# Substitutions in a minibinder against a mycobacterial SCP2 domain protein

The target was an SCP2 sterol-binding domain-containing protein from Mycobacterium sp.

Target sequence: MEKEKYHATIAAVFARSVDKPQMRGLDGTNKTMAFGTIDYPDIAWHIDVSGRAKFVEGEPDSAPVVTATALSDDWVKLFAGKLSATQALMRRKLKVKGSVVALTALPVEIMTRSYEEAIDAGEVTV

Starting binder sequence: SLSPEEAEKRREEDRANAAKLIEVLEKNGPQFSADYLEKILEEMIKANASPEHLEKARKLIEKARQ

Structure prediction before any mutation:
Amino acid sequence: MEKEKYHATIAAVFARSVDKPQMRGLDGTNKTMAFGTIDYPDIAWHIDVSGRAKFVEGEPDSAPVVTATALSDDWVKLFAGKLSATQALMRRKLKVKGSVVALTALPVEIMTRSYEEAIDAGEVTV
Amino acid sequence: SLSPEEAEKRREEDRANAAKLIEVLEKNGPQFSADYLEKILEEMIKANASPEHLEKARKLIEKARQ
């Protein structure tokens, strides 16, 4: 996937996800999670959960409890529900440093819904 | 096509990933169906997970089928 298309896609997914009710379970937990991109290392995000959860572009200010890294194409497959996190981990498509159990707190199903909504709204092209 | 050093690094990564996956399955085990766990076991076998990790996965499958 082209860098600009990937960047727009992940930003749209996060923007549509952040206010969904399922995200409230992360609020105030202080379990910062970082997301990296293997083919585009300068595209990095993290979830700031010191208060209401928000997605922030860039590296976190403090050490995250978990960092997950994948190719841009694999992130999109994960969002689309075409690749499970389990399959991605065992196939070396998702690299996890730190607490893999903490990563399970992310509500992946709402991110898939957000991805579909972004496509339907014309924010993301397939 | 991998060098011996790259192949060993890949095997170490596969074993570490299997260990991480088992940790998740044991903590969150009741929410996984036996059919799903069998697919995970297949992936762990392909990744040359340790006999200990494979046995843990098989026990989780057995428990899920009870």
């Amino acid at each position: 996937m082209e860098k600009e298309k990937y960047h727009a896609t992940i930003a749209a997914v996060f923007a549509r996800s952040v206010d969904k009710p399922q995200m409230r379970g992360l609020d105030g937990t202080n379990k910062t999670m970082a997301f990296g991109t293997i083919d585009y290392p300068d595209i990095a995000w993290h979830i700031d959960v010191s208060g209401r959860a928000k997605f922030v572009e860039g590296e976190p200010d403090s050490a995250p409890v978990v960092t997950a890294t994948a190719l841009s194409d694999d992130w999109v497959k994960l969002f689309a529900g075409k690749l499970s996190a389990t399959q991605a981990l065992m196939r070396r498509k998702l690299k996890v440093k730190g607490s893999v159990v903490a990563l399970t707190a992310l509500p992946v199903e709402i991110m898939t819904r957000s991805y579909e909504e972004a496509i339907d709204a014309g924010e993301v092209t397939v | 096509s991998l060098s011996p050093e790259e192949a060993e690094k890949r095997r170490e990564e596969d074993r570490a990933n299997a260990a991480k996956l088992i940790e998740v399955l044991e903590k969150n085990g009741p929410q996984f169906s036996a059919d799903y766990l069998e697919k995970i076991l297949e992936e762990m076998i392909k990744a040359n997970a340790s006999p200990e990790h494979l046995e843990k996965a098989r026990k989780l499958i057995e428990k899920a089928r009870q």

Every structure and outcome here was computed, not measured in an assay.

1. Carrying p.Asp14Glu, the binder was predicted to bind more weakly than the parent sequence. In the parent, Asp14 in helix 1 lay against the target's Arg92 and formed a salt bridge with it. The variant could not be placed reliably on the target. Since glutamate kept the charge, its extra methylene may have been the problem.

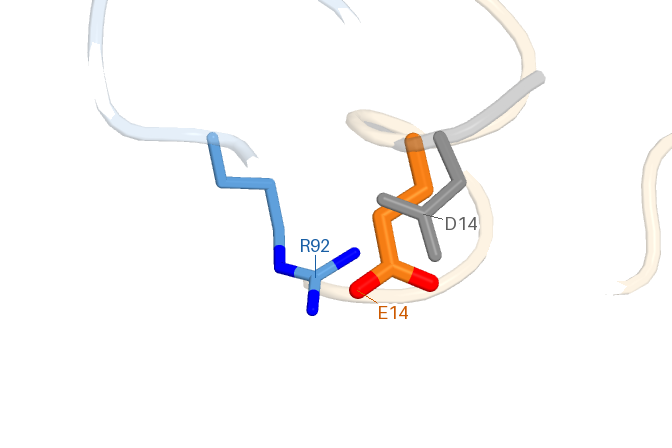
The p.Asp14Glu variant overlaid on the parent pose, with the old side chain in gray, the new one in orange and target Arg92 in blue. Throughout, dashed lines are the polar contacts of just the one model drawn; the text goes by what most predictions agree on, which may be fewer bonds.

2. The p.Ala18Ser variant showed essentially unchanged predicted binding and was not kept. Serine at this helix 1 position rested against target Met90 as alanine had, although the binder's Glu43 lost its contact with that methionine. An added hydroxyl seemed tolerable but offered little to a nonpolar neighbor.

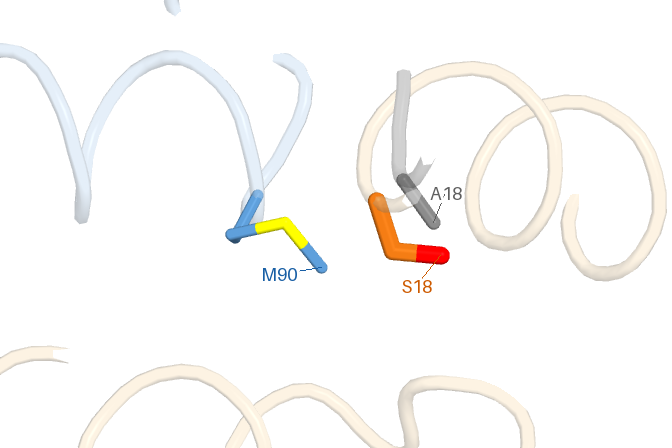
Close-up of p.Ala18Ser beside target Met90.

3. Substitution p.Asp14Trp was predicted to disfavor complex formation. It removed the carboxylate that paired with target Arg92, and no dependable binding mode emerged. Together with the glutamate result, this suggested that position 14 had little use for a larger side chain, charged or not.

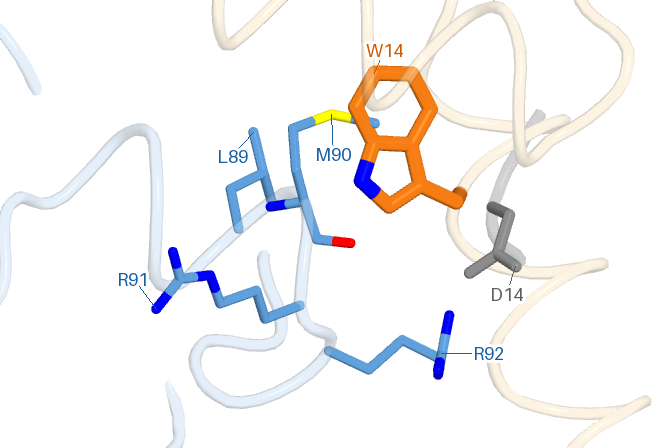
The p.Asp14Trp variant on the parent pose, with target Leu89, Met90, Arg91 and Arg92.

4. With p.Glu13Ala, the design was modelled as a weaker binder than the parent sequence. Glu13 in helix 1 had leaned on target Arg92 and formed a salt bridge with target Lys95. The variant's placement was uncertain, plausibly because a methyl group supplied neither the reach nor the charge for this basic patch.

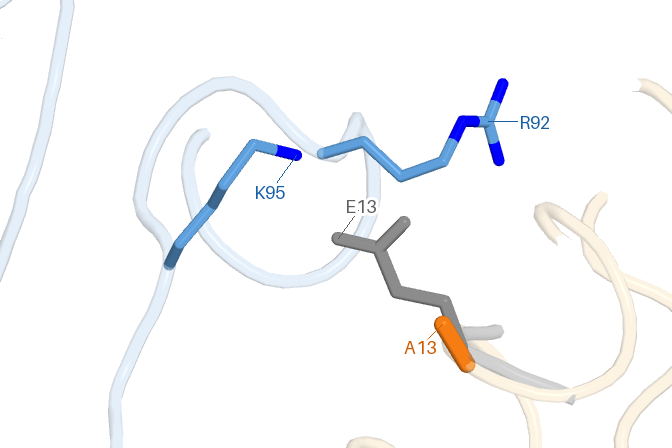
The p.Glu13Ala variant on the parent pose, near target Arg92 and Lys95.

5. The p.Asp14Asn variant showed far better predicted binding and became the parent sequence. Asn14 stayed against target Arg92, with a hydrogen bond replacing the salt bridge. Asparagine is nearly the same size as aspartate, so a short polar side chain appeared to matter more than a negative charge. The contacts alone did not explain why the gain was so large.

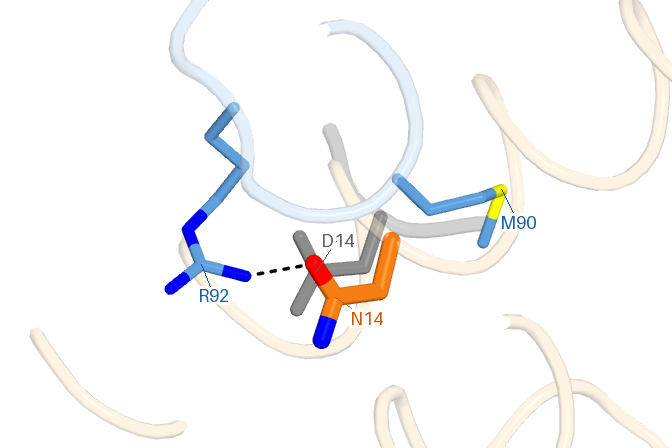
Close-up of p.Asp14Asn with target Met90 and Arg92.

6. Substitution p.Lys63Arg was computed to disfavor complex formation and was dropped. Neither lysine nor arginine at this helix 3 position made a lasting contact with the target, so the interface offered no explanation.

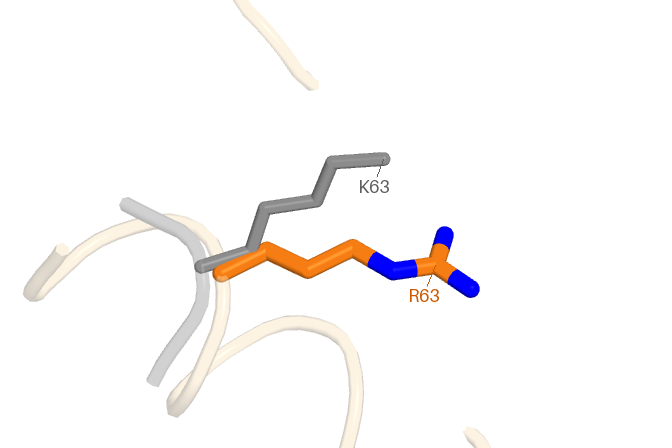
Close-up of p.Lys63Arg, with no target residue near enough to draw.

7. Carrying p.Lys39Glu, the binder was predicted to bind about as well as the parent sequence, which was retained. Lys39 in helix 2 had no consistent partner on the target, and glutamate only grazed target Gln87. In this background, the charge reversal apparently added no useful interaction.

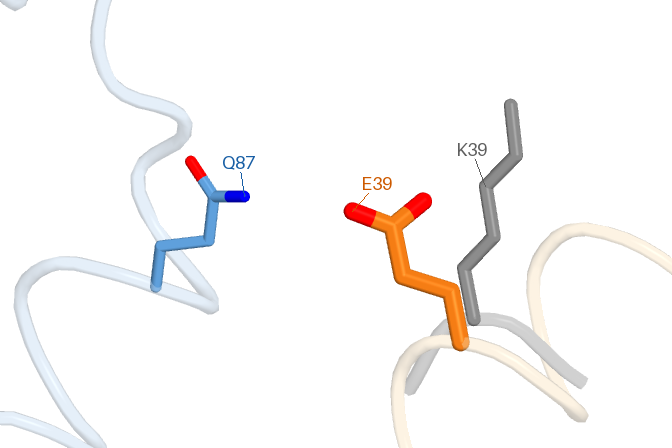
Close-up of p.Lys39Glu near target Gln87.

8. The p.Glu13Tyr variant showed much poorer predicted binding. It gave up the glutamate that touched target Arg92 and paired with target Lys95, and the complex was no longer well defined. With both a small and a large neutral replacement faring worse, the negative charge at position 13 seemed important.

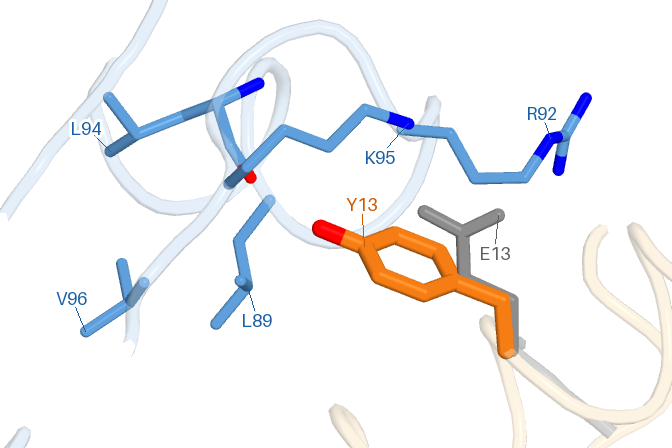
The p.Glu13Tyr variant on the parent pose, among target residues including Leu89, Arg92 and Lys95.

9. Substitution p.His53Gln was predicted to favor complex formation and joined p.Asp14Asn in the parent sequence. Position 53 lay in helix 3, where neither histidine nor glutamine steadily engaged the target. An effect on the binder's own fold was conceivable, but the contacts did not account for the gain.

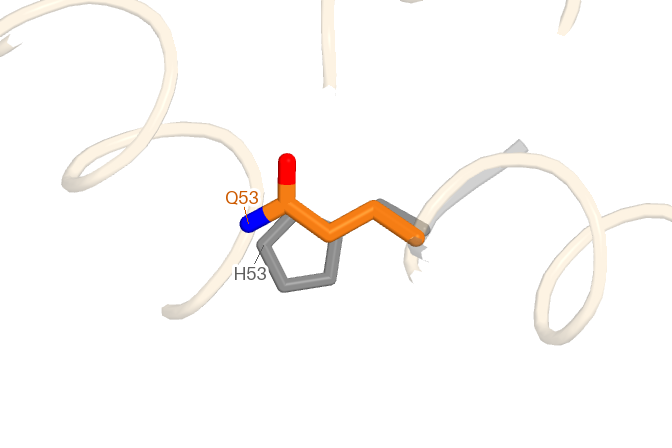
Close-up of p.His53Gln, with no target residue within drawing range.

10. With p.Asn17Ala, the design was expected to be a far weaker binder than the parent sequence. Asn17 in helix 1 had nestled against target Leu89 and hydrogen-bonded to its backbone, whereas the variant found no convincing position. An alanine side chain cannot make that bond, which may have helped hold the helix in register.

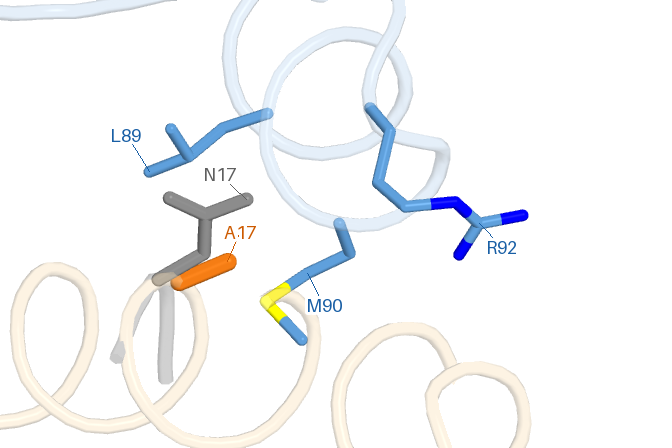
The p.Asn17Ala variant on the parent pose, with target Leu89, Met90 and Arg92.

11. The p.Asn17Lys variant showed much poorer binding in the prediction. The amide that engaged target Leu89 was again gone, and no reliable arrangement was found. Lysine can donate hydrogen bonds, but it was probably too long to reproduce the geometry, and it would have brought positive charge toward target Arg91 and Arg92.

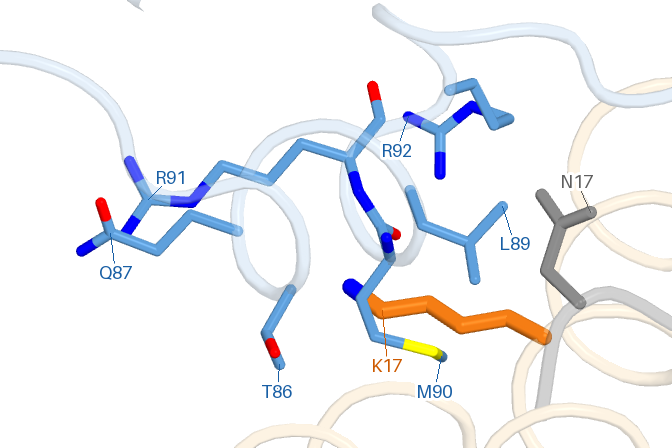
The p.Asn17Lys variant on the parent pose, facing target Thr86, Gln87 and Leu89 through Arg92.

12. Substitution p.Lys63Arg, now made in the parent containing Gln53, was predicted to leave complex formation largely unaffected and was not kept. Once more, neither side chain held a contact with the target. The contacts gave no reason for the difference from variant 6.

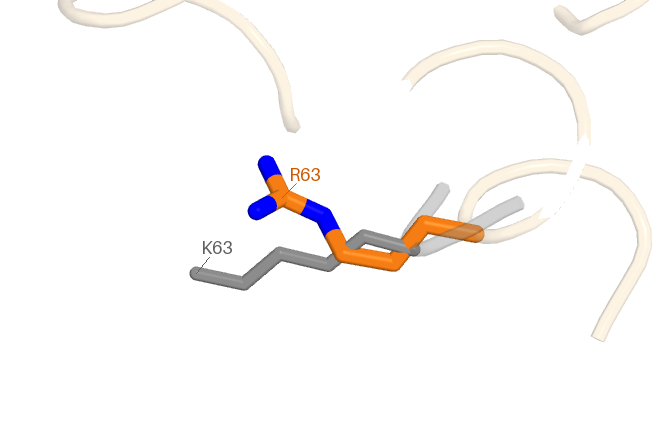
Close-up of p.Lys63Arg, with no target residue close enough to appear.

13. Carrying p.Ala18Leu, the binder was modelled as far weaker than the parent sequence. Ala18 had sat directly against target Met90, and the leucine variant could not be positioned with confidence. Leucine usually suits a methionine neighbor, but the tolerance of serine and not leucine suggested room for only a small side chain.

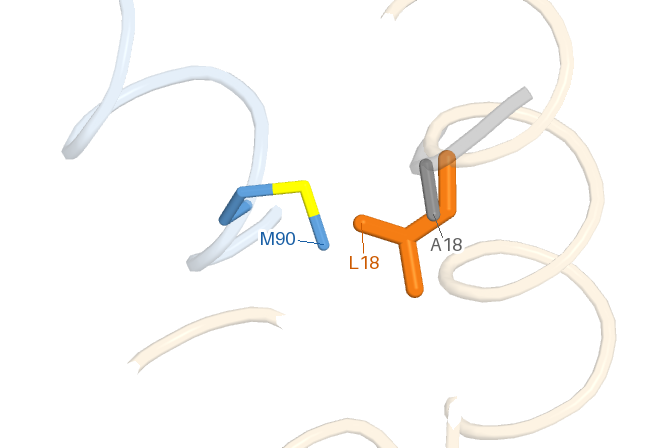
The p.Ala18Leu variant on the parent pose, beside target Met90.

14. The p.Glu43Ser variant showed much poorer computed binding. From helix 2, Glu43 had lain along target Gln87 and Met90 and formed a salt bridge with target Arg91. The variant lacked a trustworthy binding mode. Short, neutral serine presumably sacrificed both the packing and the charge pairing, although this substitution could not separate the two.

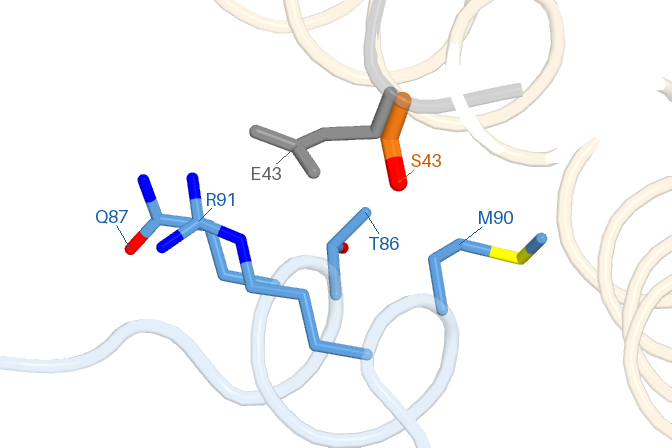
The p.Glu43Ser variant on the parent pose, with target Thr86, Gln87, Met90 and Arg91.

15. Substitution p.Lys20Tyr was predicted to strongly disfavor complex formation. Lys20 in helix 1 had rested on target Val100 and hydrogen-bonded to the backbone of target Val96. With tyrosine the binder's placement became doubtful, perhaps because a rigid ring could not follow the path of a slender, flexible chain.

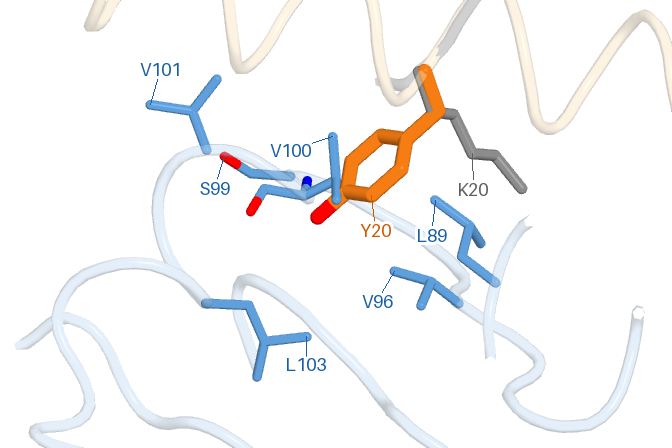
The p.Lys20Tyr variant on the parent pose, among target residues including Leu89, Val96 and Val100.

16. With p.Lys20Phe, the binder was expected to bind far more weakly than the parent sequence. No well-defined complex replaced the one in which lysine met target Val96 and Val100. Phenylalanine lacks tyrosine's hydroxyl yet fared similarly, which pointed to the ring's bulk or the loss of lysine itself.

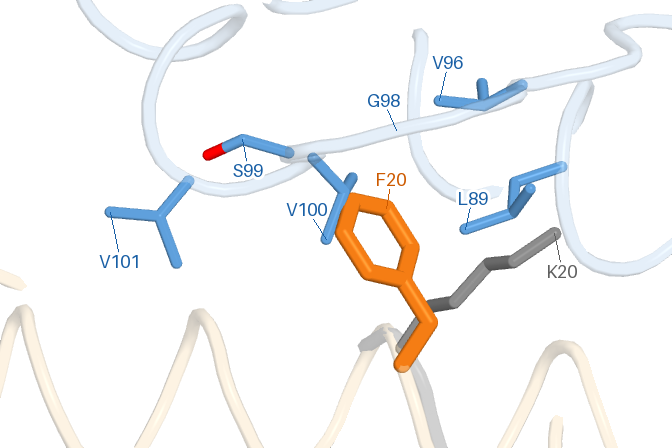
The p.Lys20Phe variant on the parent pose, near target residues including Val96, Gly98 and Val100.

17. The p.Lys39Glu variant, this time built on the parent containing Gln53, showed far better predicted binding and was kept. Where Lys39 had no steady partner, Glu39 hydrogen-bonded to target Ser84. New packing appeared between binder Asn17 and target Met90, binder Leu21 and target Leu89, and binder Tyr36 and target Thr86. Meanwhile, the binder's Ala18 parted from target Met90, and its Lys20 lost the bond to the target's Val96 backbone, so that bond seemed dispensable. The gain may have reflected this wider settling as well as the new hydrogen bond. Only p.His53Gln distinguished this sequence from variant 7, suggesting that the effect depended on the background, although the contacts did not reveal how.

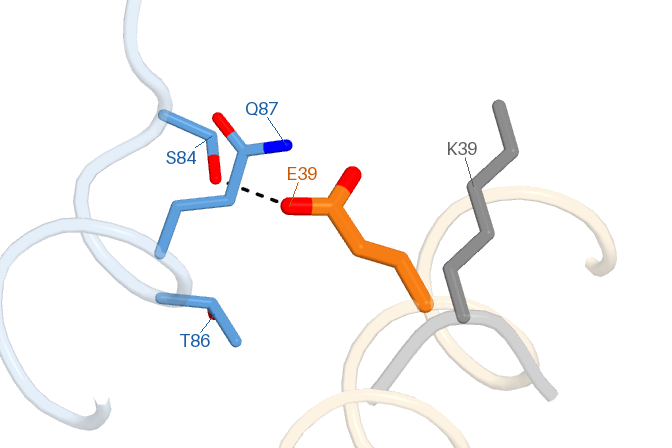
Close-up of p.Lys39Glu with target Ser84, Thr86 and Gln87.

The best design overall carried p.Asp14Asn/p.Lys39Glu/p.His53Gln. It was predicted to bind far better than the starting sequence, through a confidently modelled interface.

Final binder sequence: SLSPEEAEKRREENRANAAKLIEVLEKNGPQFSADYLEEILEEMIKANASPEQLEKARKLIEKARQ

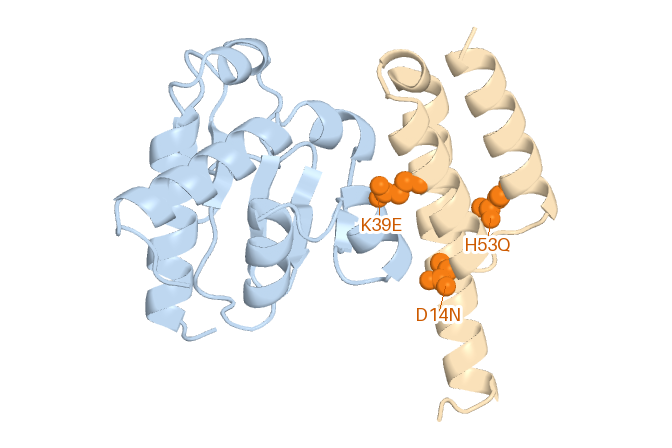
The whole final complex, with the target in pale blue, the binder in pale orange and the side chains of p.Asp14Asn/p.Lys39Glu/p.His53Gln as orange spheres.

The predictions favored a binder that met the target with helices 1 and 2. At the target's basic patch, they preferred glutamates at binder positions 13 and 43, paired with target Lys95 and Arg91, and a short neutral amide at 14 against target Arg92. They also favored asparagine at 17 for the backbone of target Leu89, a small residue at 18, and flexible lysine at 20, lying across target Leu89, Val96 and Val100. Glutamate at 39, bonded to target Ser84, was favored once glutamine occupied position 53, outside the interface.

Other binder positions supported the modelled interface but were never varied. Leu21, Val24 and Ile40 supplied nonpolar packing, Glu23 and Lys27 lay against target Val101, and Asn28 and Tyr36 hydrogen-bonded to target Thr104 and Thr86, respectively. The predictions argued against removing the acids at 13 and 43, replacing the amide at 17, using longer or bulky side chains at 14 and 18, and placing an aromatic ring at 20.